# Fitting a minibinder to a polyhydroxyalkanoic acid system protein

How do you cover an oily surface that has charges scattered around it? Leucines and prolines favor close nonpolar company, while lysines and carboxylates are costly to take out of water unless they find a partner. That is the problem posed by our target, a polyhydroxyalkanoic acid system protein from Pseudobdellovibrionaceae.

Here is the target sequence, possibly a single domain: MLAYVSEKGDSQMPKISIDYPTSHGVTDTYSKLKDFFEKTDEIKKYDSKVQCTFNDSAHSCDLKGSQFKGDFKVKEAAGGSQITINIDLPFLLTPLKGTIQDSLQKMLKKHVG

And here is our starting minibinder, 64 residues in three helices: MSEEERRARLLRRIREEVERTMERVEEARRRGEISEEEASRMMRFLEHMRSAGNVDELVLYLAQ

Backbone model:
């Protein structure tokens, strides 16, 4: 028996979690993120459309891609607001975890500040 | 180093990571660990990520 083969799939789901504080208030921060993700028309290279489901009253969004699902949420925090992003990836795409995390942080720095 | 040089090095690294991931998906397909349909969807996603010309496009492709 392979005693260390305890991991039949579900504990191997890679997740990306980002907490990003900003000095902008909740509404401003959410608007900046919503504006960014609404640019899907500029990248219509992909045949199937993913759904970005915005909840303006909760300052959140569900992101459903062809290979992953995720969300972002903006909450009040000391000094402004905090962005939380969560993304679940298929196991086979695990090598991209760091790349995706770094890219999200660069996008937040550029578009939110 | 300039911001543009830093960005170009990042994109090259991203493309290398994507290409390694493509090899991983093809190996899983050959071993029967995923179906042909699953492999095709993953490869199409990865091809779009490889085509990104900047970080913003790459992030927006995740939402695709």
């Amino acid at each position: 028996m392979l005693a260390y083969v305890s991991e039949k799939g579900d504990s191997q789901m890679p997740k990306i979690s980002i907490d990003y504080p900003t000095s902008h208030g909740v509404t401003d921060t959410y608007s900046k993120l919503k504006d960014f993700f609404e640019k899907t028309d500029e990248i219509k290279k992909y045949d199937s459309k993913v759904q970005c489901t915005f909840n303006d009253s909760a300052h959140s969004c569900d992101l459903k891609g062809s290979q992953f699902k995720g969300d972002f949420k903006v909450k009040e925090a000391a000094g402004g607001s905090q962005i939380t992003i969560n993304i679940d990836l298929p196991f086979l795409l695990t090598p991209l975890k760091g790349t995706i995390q770094d890219s999200l942080q660069k996008m937040l720095k550029k578009h939110v500040g | 180093m300039s911001e543009e040089e830093r960005r170009a090095r990042l994109l090259r690294r991203i493309r290398e990571e994507v290409e390694r991931t493509m090899e991983r998906v093809e190996e899983a397909r050959r071993r029967g660990e995923i179906s042909e349909e699953e492999a095709s969807r993953m490869m199409r996603f990865l091809e779009h990520m490889r085509s990104a010309g900047n970080v913003d496009e790459l992030v927006l492709y995740l939402a695709q």

All the structures and binding effects I describe are computed predictions, not laboratory measurements.

At each step, a script makes several swaps in the best binder so far, which I call the incumbent. Initially, the binder's first two helices lie across target L92, L93 and L96, while its third reaches target F36, F37 and F68.

## Helix 3 and the polar rim

With D56N/V59L/L60F/Q64L in place, the target is predicted to be engaged far worse than by the starting design. Binder position 56 loses its salt bridge to target K110 and hydrogen bond to H111, and positions 59 and 60 leave target F36 and F37. The new L64 reaches target F37 and F68, apparently without making up the difference.

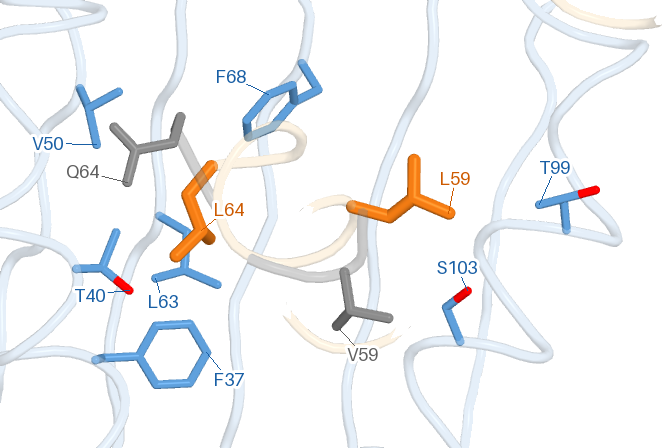
Q64L and V59L near target F37, F68 and S103, with the old binder laid onto the new pose, old side chains gray, new ones orange and target residues blue. The close-ups each come from a single predicted structure, whose polar contacts are dashed; only those that persist from model to model count as bonds in the text.

If I had to sum up the prediction for R41N/A52D in a word, it'd be better. Binder R41 only grazes target Q67, whereas asparagine settles against S66 and Q67, polar neighbors that plausibly suit its amide. The binder's D52 has no steady partner. The pose also shifts: binder V18 meets target L96, V25 meets L92, and E37 pairs with K49. I can't separate the two swaps, and both carry forward.

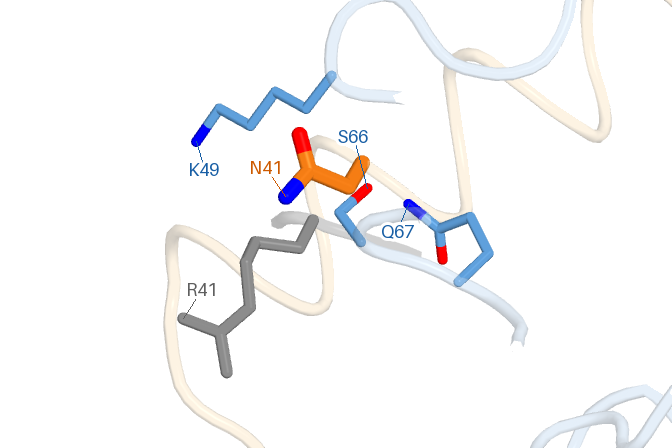
R41N beside target K49, S66 and Q67.

Next we evaluate I34A/L62F, and this binder is predicted to bind far more weakly than the incumbent. Alanine gives up the contact between binder I34 and target L92, presumably for lack of reach. Binder L62, which rests on target D102 in the shifted pose, loses that contact as phenylalanine. Either loss could matter.

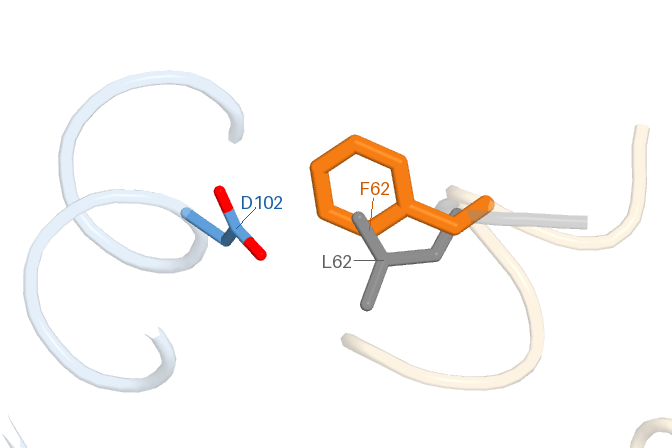
L62F with target D102.

## Around the leucine patch

V18M/M42L/L58N/Y61I is unfavorable for predicted binding. Binder M18 stays on target L96, L42 adds target L93, and N58 trades target D102 for S103 and K106. But binder Y61 lies along target Q105, K106 and K109, and isoleucine holds none of them. A broad ring may cover those long side chains better.

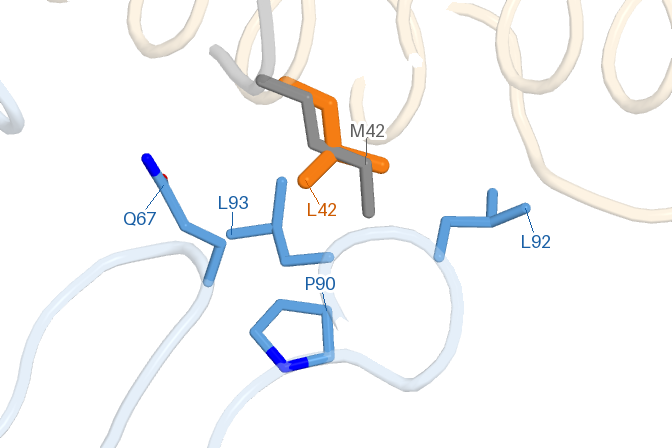
M42L among target Q67, P90, L92 and L93.

For N41D/L46I/L58R/L62V, the computed change in binding is a large decrease. Binder D41 gains a salt bridge with target K49 but leaves S66, while binder I46 adds target L96 to L93. Meanwhile, binder positions 58 and 62 both come away from target D102. Notice that placing an arginine near an aspartate doesn't guarantee a salt bridge.

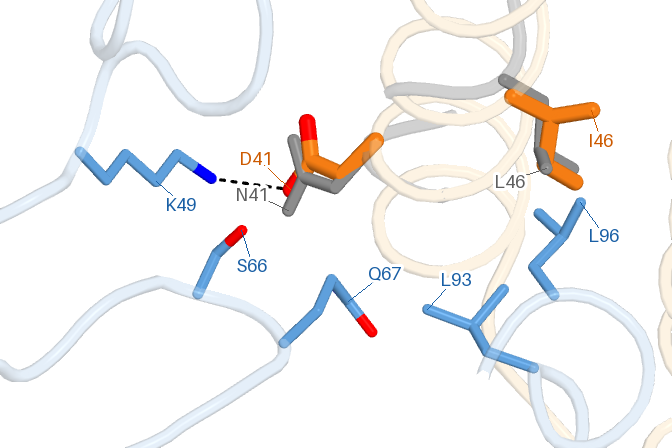
N41D and L46I with target K49, S66, Q67, L93 and L96.

The predicted verdict on T21L/N41S is a greatly impaired binder. The larger side chain at binder position 21 moves from target L93 and L96 to P95 and L96, and binder V18 and V25 lose their leucine partners. Perhaps the extra bulk displaces helix 1. Binder S41 hydrogen-bonds to target S66 and Q67, where asparagine packs, and may share the responsibility.

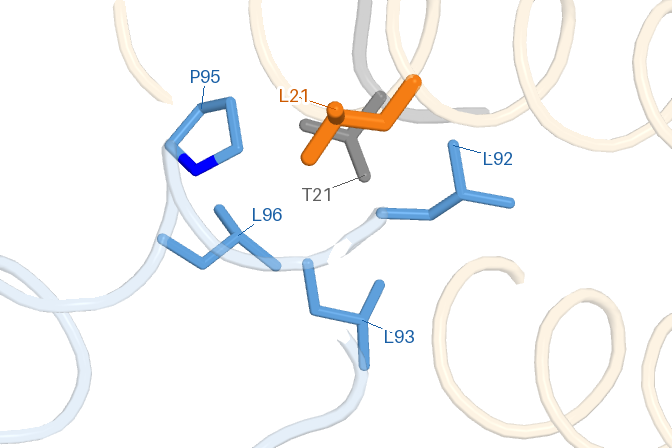
T21L beside target L92, L93, P95 and L96.

With E17D/E38D/L46F/L58W in place, modelled engagement is far worse. In the incumbent, binder E17 hydrogen-bonds to target T99, E38 brushes Q67, L46 rests on L93, and L58 on D102. Shortening the acids while enlarging the leucines could upset that fit, but the variant cannot be placed reliably, so contacts can't tell us.

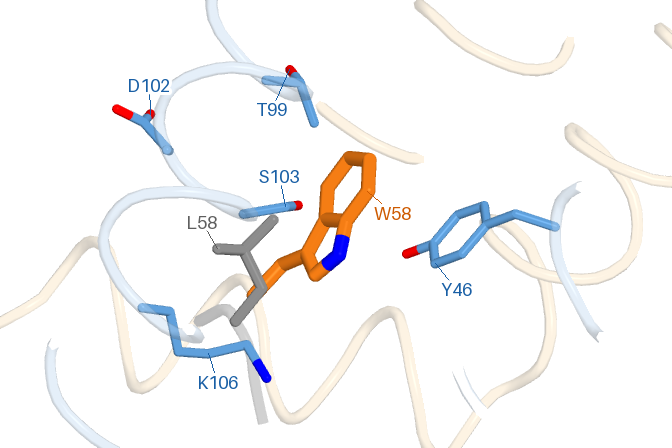
L58W laid onto the earlier design's pose, near target D102, S103 and K106.

In a word, the prediction for H48V/L62Y is worse. Valine keeps the histidine's contacts with target K45 and Y46, although neighboring binder M49 loses that tyrosine. At binder position 62, steady packing on target D102 gives way to a glancing approach to D102 and K106. Looser packing at either site might explain it.

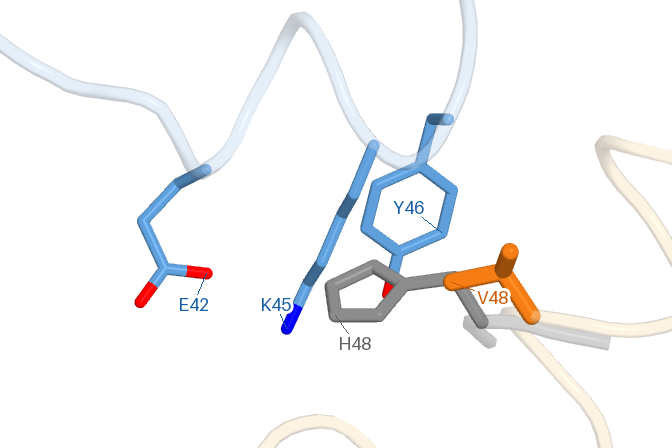
H48V beside target E42, K45 and Y46.

We evaluate E3P/V18I, and this binder is expected to bind more strongly than the incumbent. Binder position 18 stays on target L96, where isoleucine's extra carbon may fill the space more snugly. Binder position 3 has no steady target contact either way, though proline often suits the start of a helix. Both swaps carry forward, with the credit unresolved.

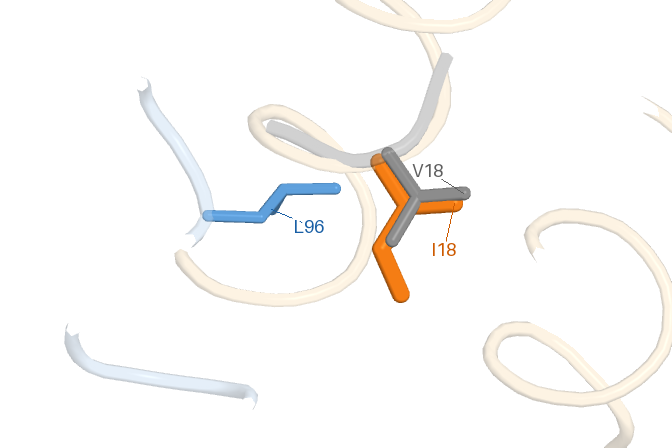
V18I against target L96.

## The face around target Y46 and its flanks

E17S/H48V is about neutral for predicted binding, so the incumbent stays. Serine gives up the hydrogen bond to target T99 and only skims P95 and L96, while valine again sits against target K45 and Y46. That hydrogen bond looks dispensable. The result also casts suspicion on L62Y in the earlier pairing, though the background has changed.

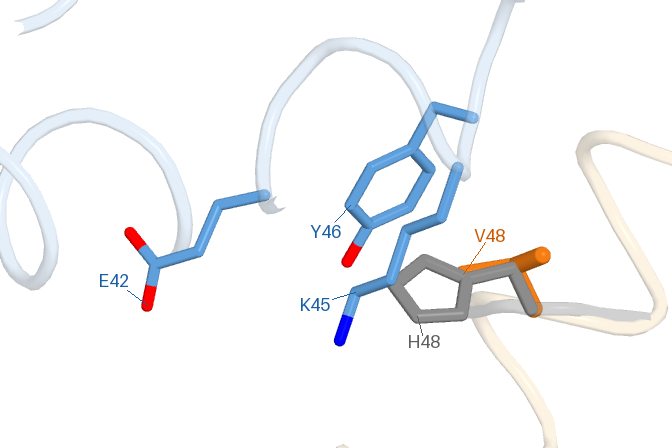
H48V with target E42, K45 and Y46.

For R44Q/N54D/L58E/Y61Q, the modelled change in binding is a decrease. Binder positions 44 and 54 lose their light touches around target Y46, position 58 leaves target D102, and position 61 leaves target K106. The salt bridge from binder E57 to that lysine also goes. Glutamate near target D102 may add repulsion to the lost packing.

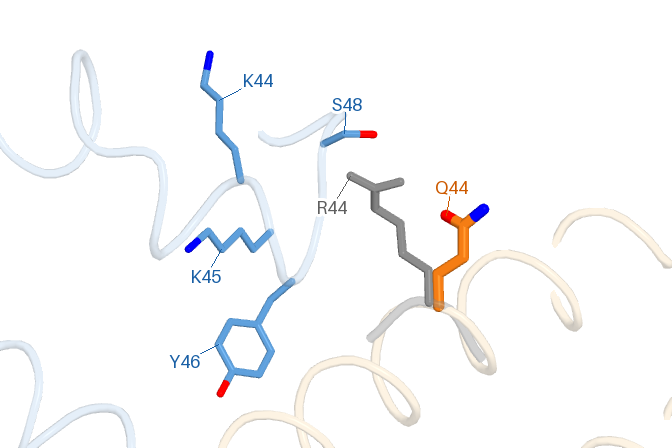
R44Q near target K44, K45, Y46 and S48.

On A28N/F45H, the computed verdict is a severely impaired binder. In the incumbent, binder A28 sits at the edge of target L92, and binder F45 spans target Y46, L93 and I100. Both swaps bring polar groups to largely nonpolar surroundings, which could be costly. With no trustworthy pose for the variant, that remains an inference.

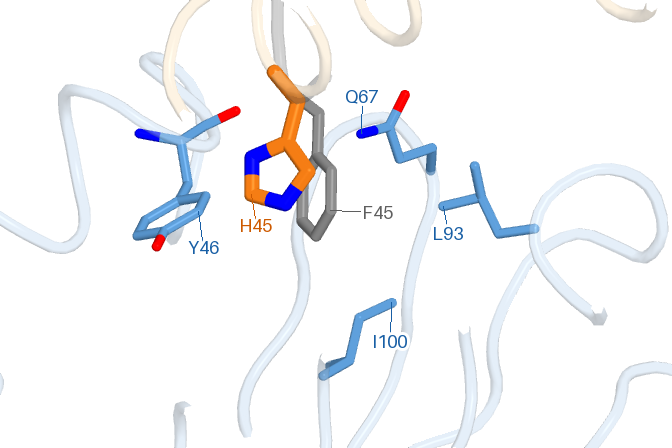
F45H laid onto the earlier design's pose, among target Y46, Q67, L93 and I100.

With R24I/L62K in place, the target is predicted to be engaged about as well as by the incumbent. Binder position 24 remains on the fringe of target L92 and P95. The lysine preserves the packing on target D102 and adds a salt bridge, whose benefit may be offset by the cost of shedding water. Neither swap is kept.

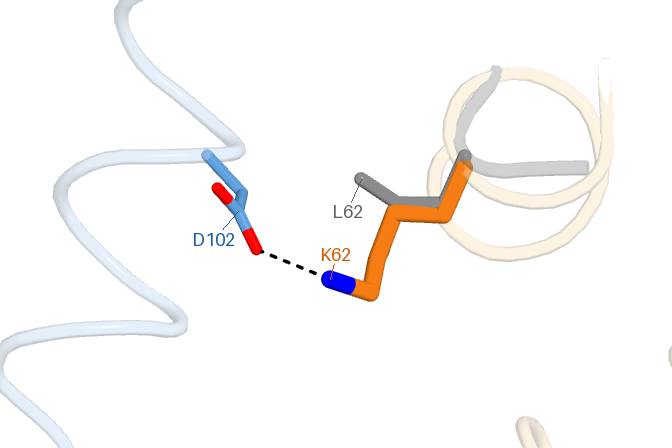
L62K beside target D102.

If I had to sum up F45S/L62M, I'd say predicted binding is far worse. Methionine still rests on target D102. Serine hydrogen-bonds to the backbone of target Y46 but gives up the ring's packing on Y46, L93 and I100. Binder I18 and L46 also lose their leucine partners. I suspect the missing ring, although this step doesn't isolate it.

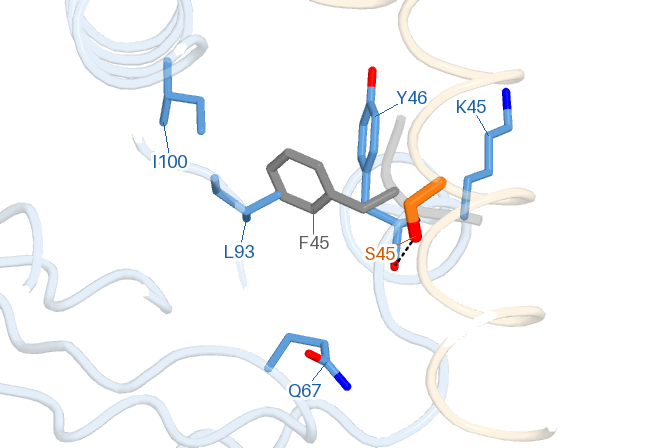
F45S among target K45, Y46, Q67, L93 and I100.

## Along the rim and across the center

Now we evaluate V25I/N41D/L58A/Y61P, which is modelled to bind more weakly. Binder I25 keeps target L92, D41 adds a salt bridge to target K49, and A58 touches target D102 and S103. Proline, however, hardly reaches target K106, and binder E57 loses its salt bridge there while binder L62 leaves target D102. Lacking a backbone amide hydrogen, proline may disturb helix 3.

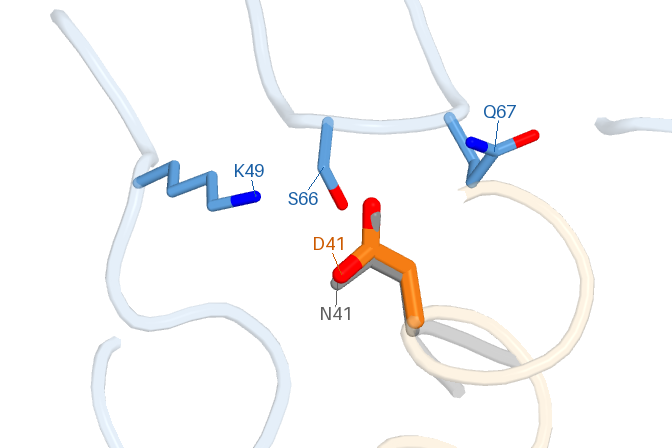
N41D with target K49, S66 and Q67.

E17S/R24S/E33A/V59A is favorable for predicted binding, and all four swaps carry forward. Binder S17 drops the hydrogen bond to target T99, S24 only brushes target L92, and binder positions 33 and 59 have no steady partners before or after. Binder T21 gains target L93, while E57 loses packing on target K106. Smaller peripheral side chains may let the helices settle, but the contacts don't really explain the gain.

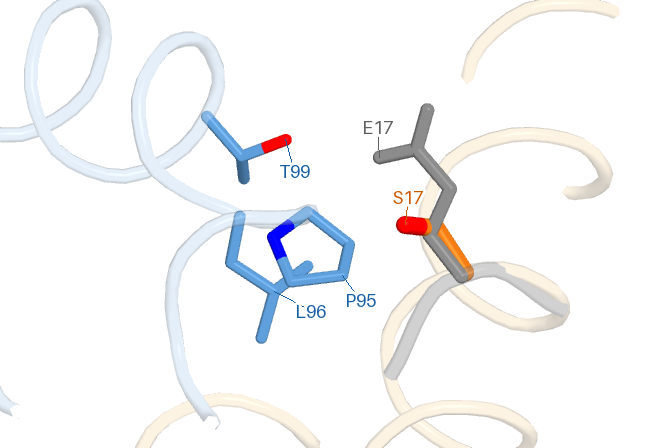
E17S near target P95, L96 and T99.

For S17L/L58F, the expected change in binding is a large decrease. Leucine skims target P95 and L96 just as serine does, and phenylalanine stays on target D102. Elsewhere, binder N41 leaves target S66, L62 leaves target D102, and D52 gains a hydrogen bond to target Y46 while approaching the like-charged E42. The added bulk may be nudging the whole interface.

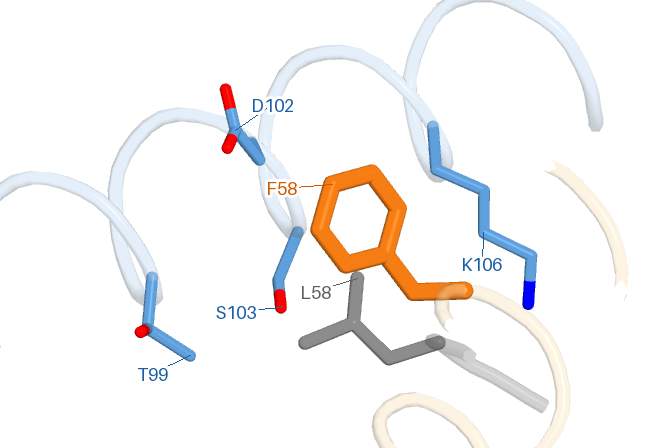
L58F beside target T99, D102, S103 and K106.

The modelled verdict on I18S/I34M/F45Y/L46M is a greatly impaired binder. These swaps alter much of the nonpolar face at once: binder I18 on target L96, I34 on L92, and both F45 and L46 on L93. Poorer hydrophobic fit is a reasonable guess, but no dependable arrangement of the complex emerges to test it.

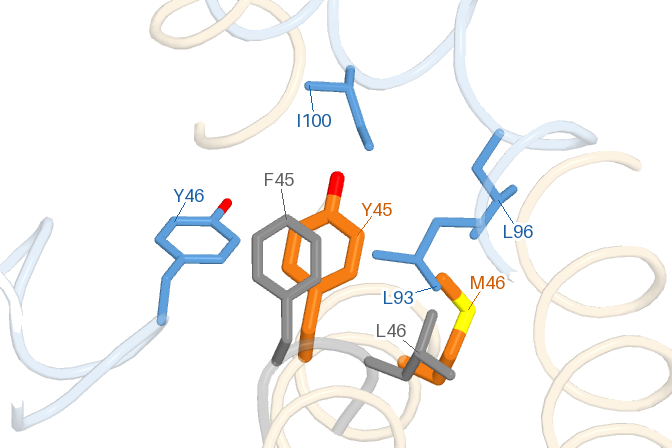
F45Y and L46M laid onto the earlier design's pose, with target Y46, L93, L96 and I100.

With M42L/F45Y/H48R/Y61R in place, predicted engagement is far worse. Binder L42 adds target Q67 and L93, but binder Y45 keeps only target Y46, losing L93 and I100, perhaps because its hydroxyl resists burial. Binder R48 loses the histidine's hydrogen bond to target E42 and brings positive charge beside target K45. The binder's R61 scarcely reaches target K106, where tyrosine packs.

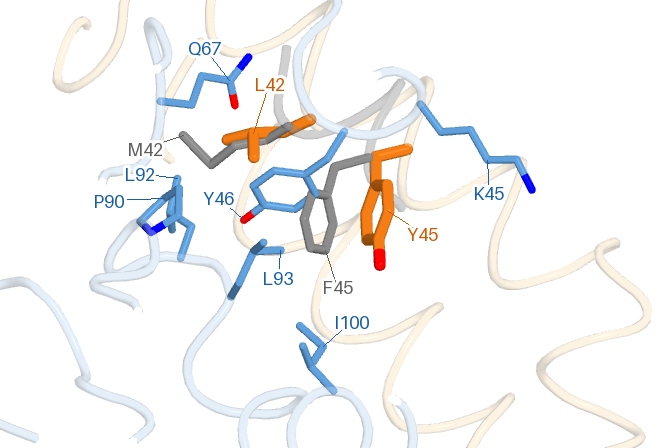
M42L and F45Y among target Y46, Q67, P90, L92, L93 and I100.

## The whole interface

The best design overall carries E3P/E17S/V18I/R24S/E33A/R41N/A52D/V59A. It is predicted to bind far better than the start, and its interface is modelled with confidence.

Here is its sequence: MSPEERRARLLRRIRESIERTMESVEEARRRGAISEEEASNMMRFLEHMRSDGNVDELALYLAQ

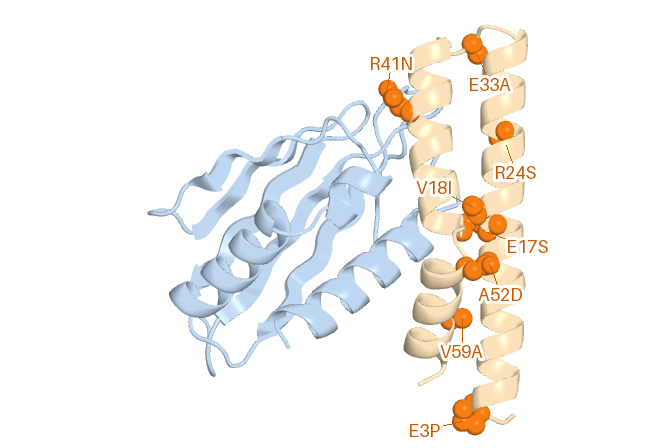
The whole final complex, with the target pale blue, the binder pale orange and side chains that differ from the start as orange spheres.

So what does this target want? The predictions favor a fitted nonpolar face over target P90, L92, L93, L96 and I100. Binder I18, T21, V25, A28, I34, M42, L46 and M49 supply it with small to medium side chains, while binder F45 links that patch to target Y46. Phenylalanine is the strongest candidate for an anchor: every variant replacing it fares far worse, though always alongside other swaps.

Around the rim, the favored design places binder N41 against target S66 and Q67, H48 against target E42, K45 and Y46, and the acids E37 and E57 opposite target K49 and K106. On helix 3, the predictions favor tyrosine at 61 along target K106, with leucine at 58 and leucine or lysine at 62 against target D102. Small side chains suffice at binder positions 17, 24, 33 and 59.

They argue against polar groups in the nonpolar center, extra bulk at binder positions 21 and 58, proline within helix 3, and like charges facing each other. Above all, they give no support to trading established packing for a new hydrogen bond or salt bridge.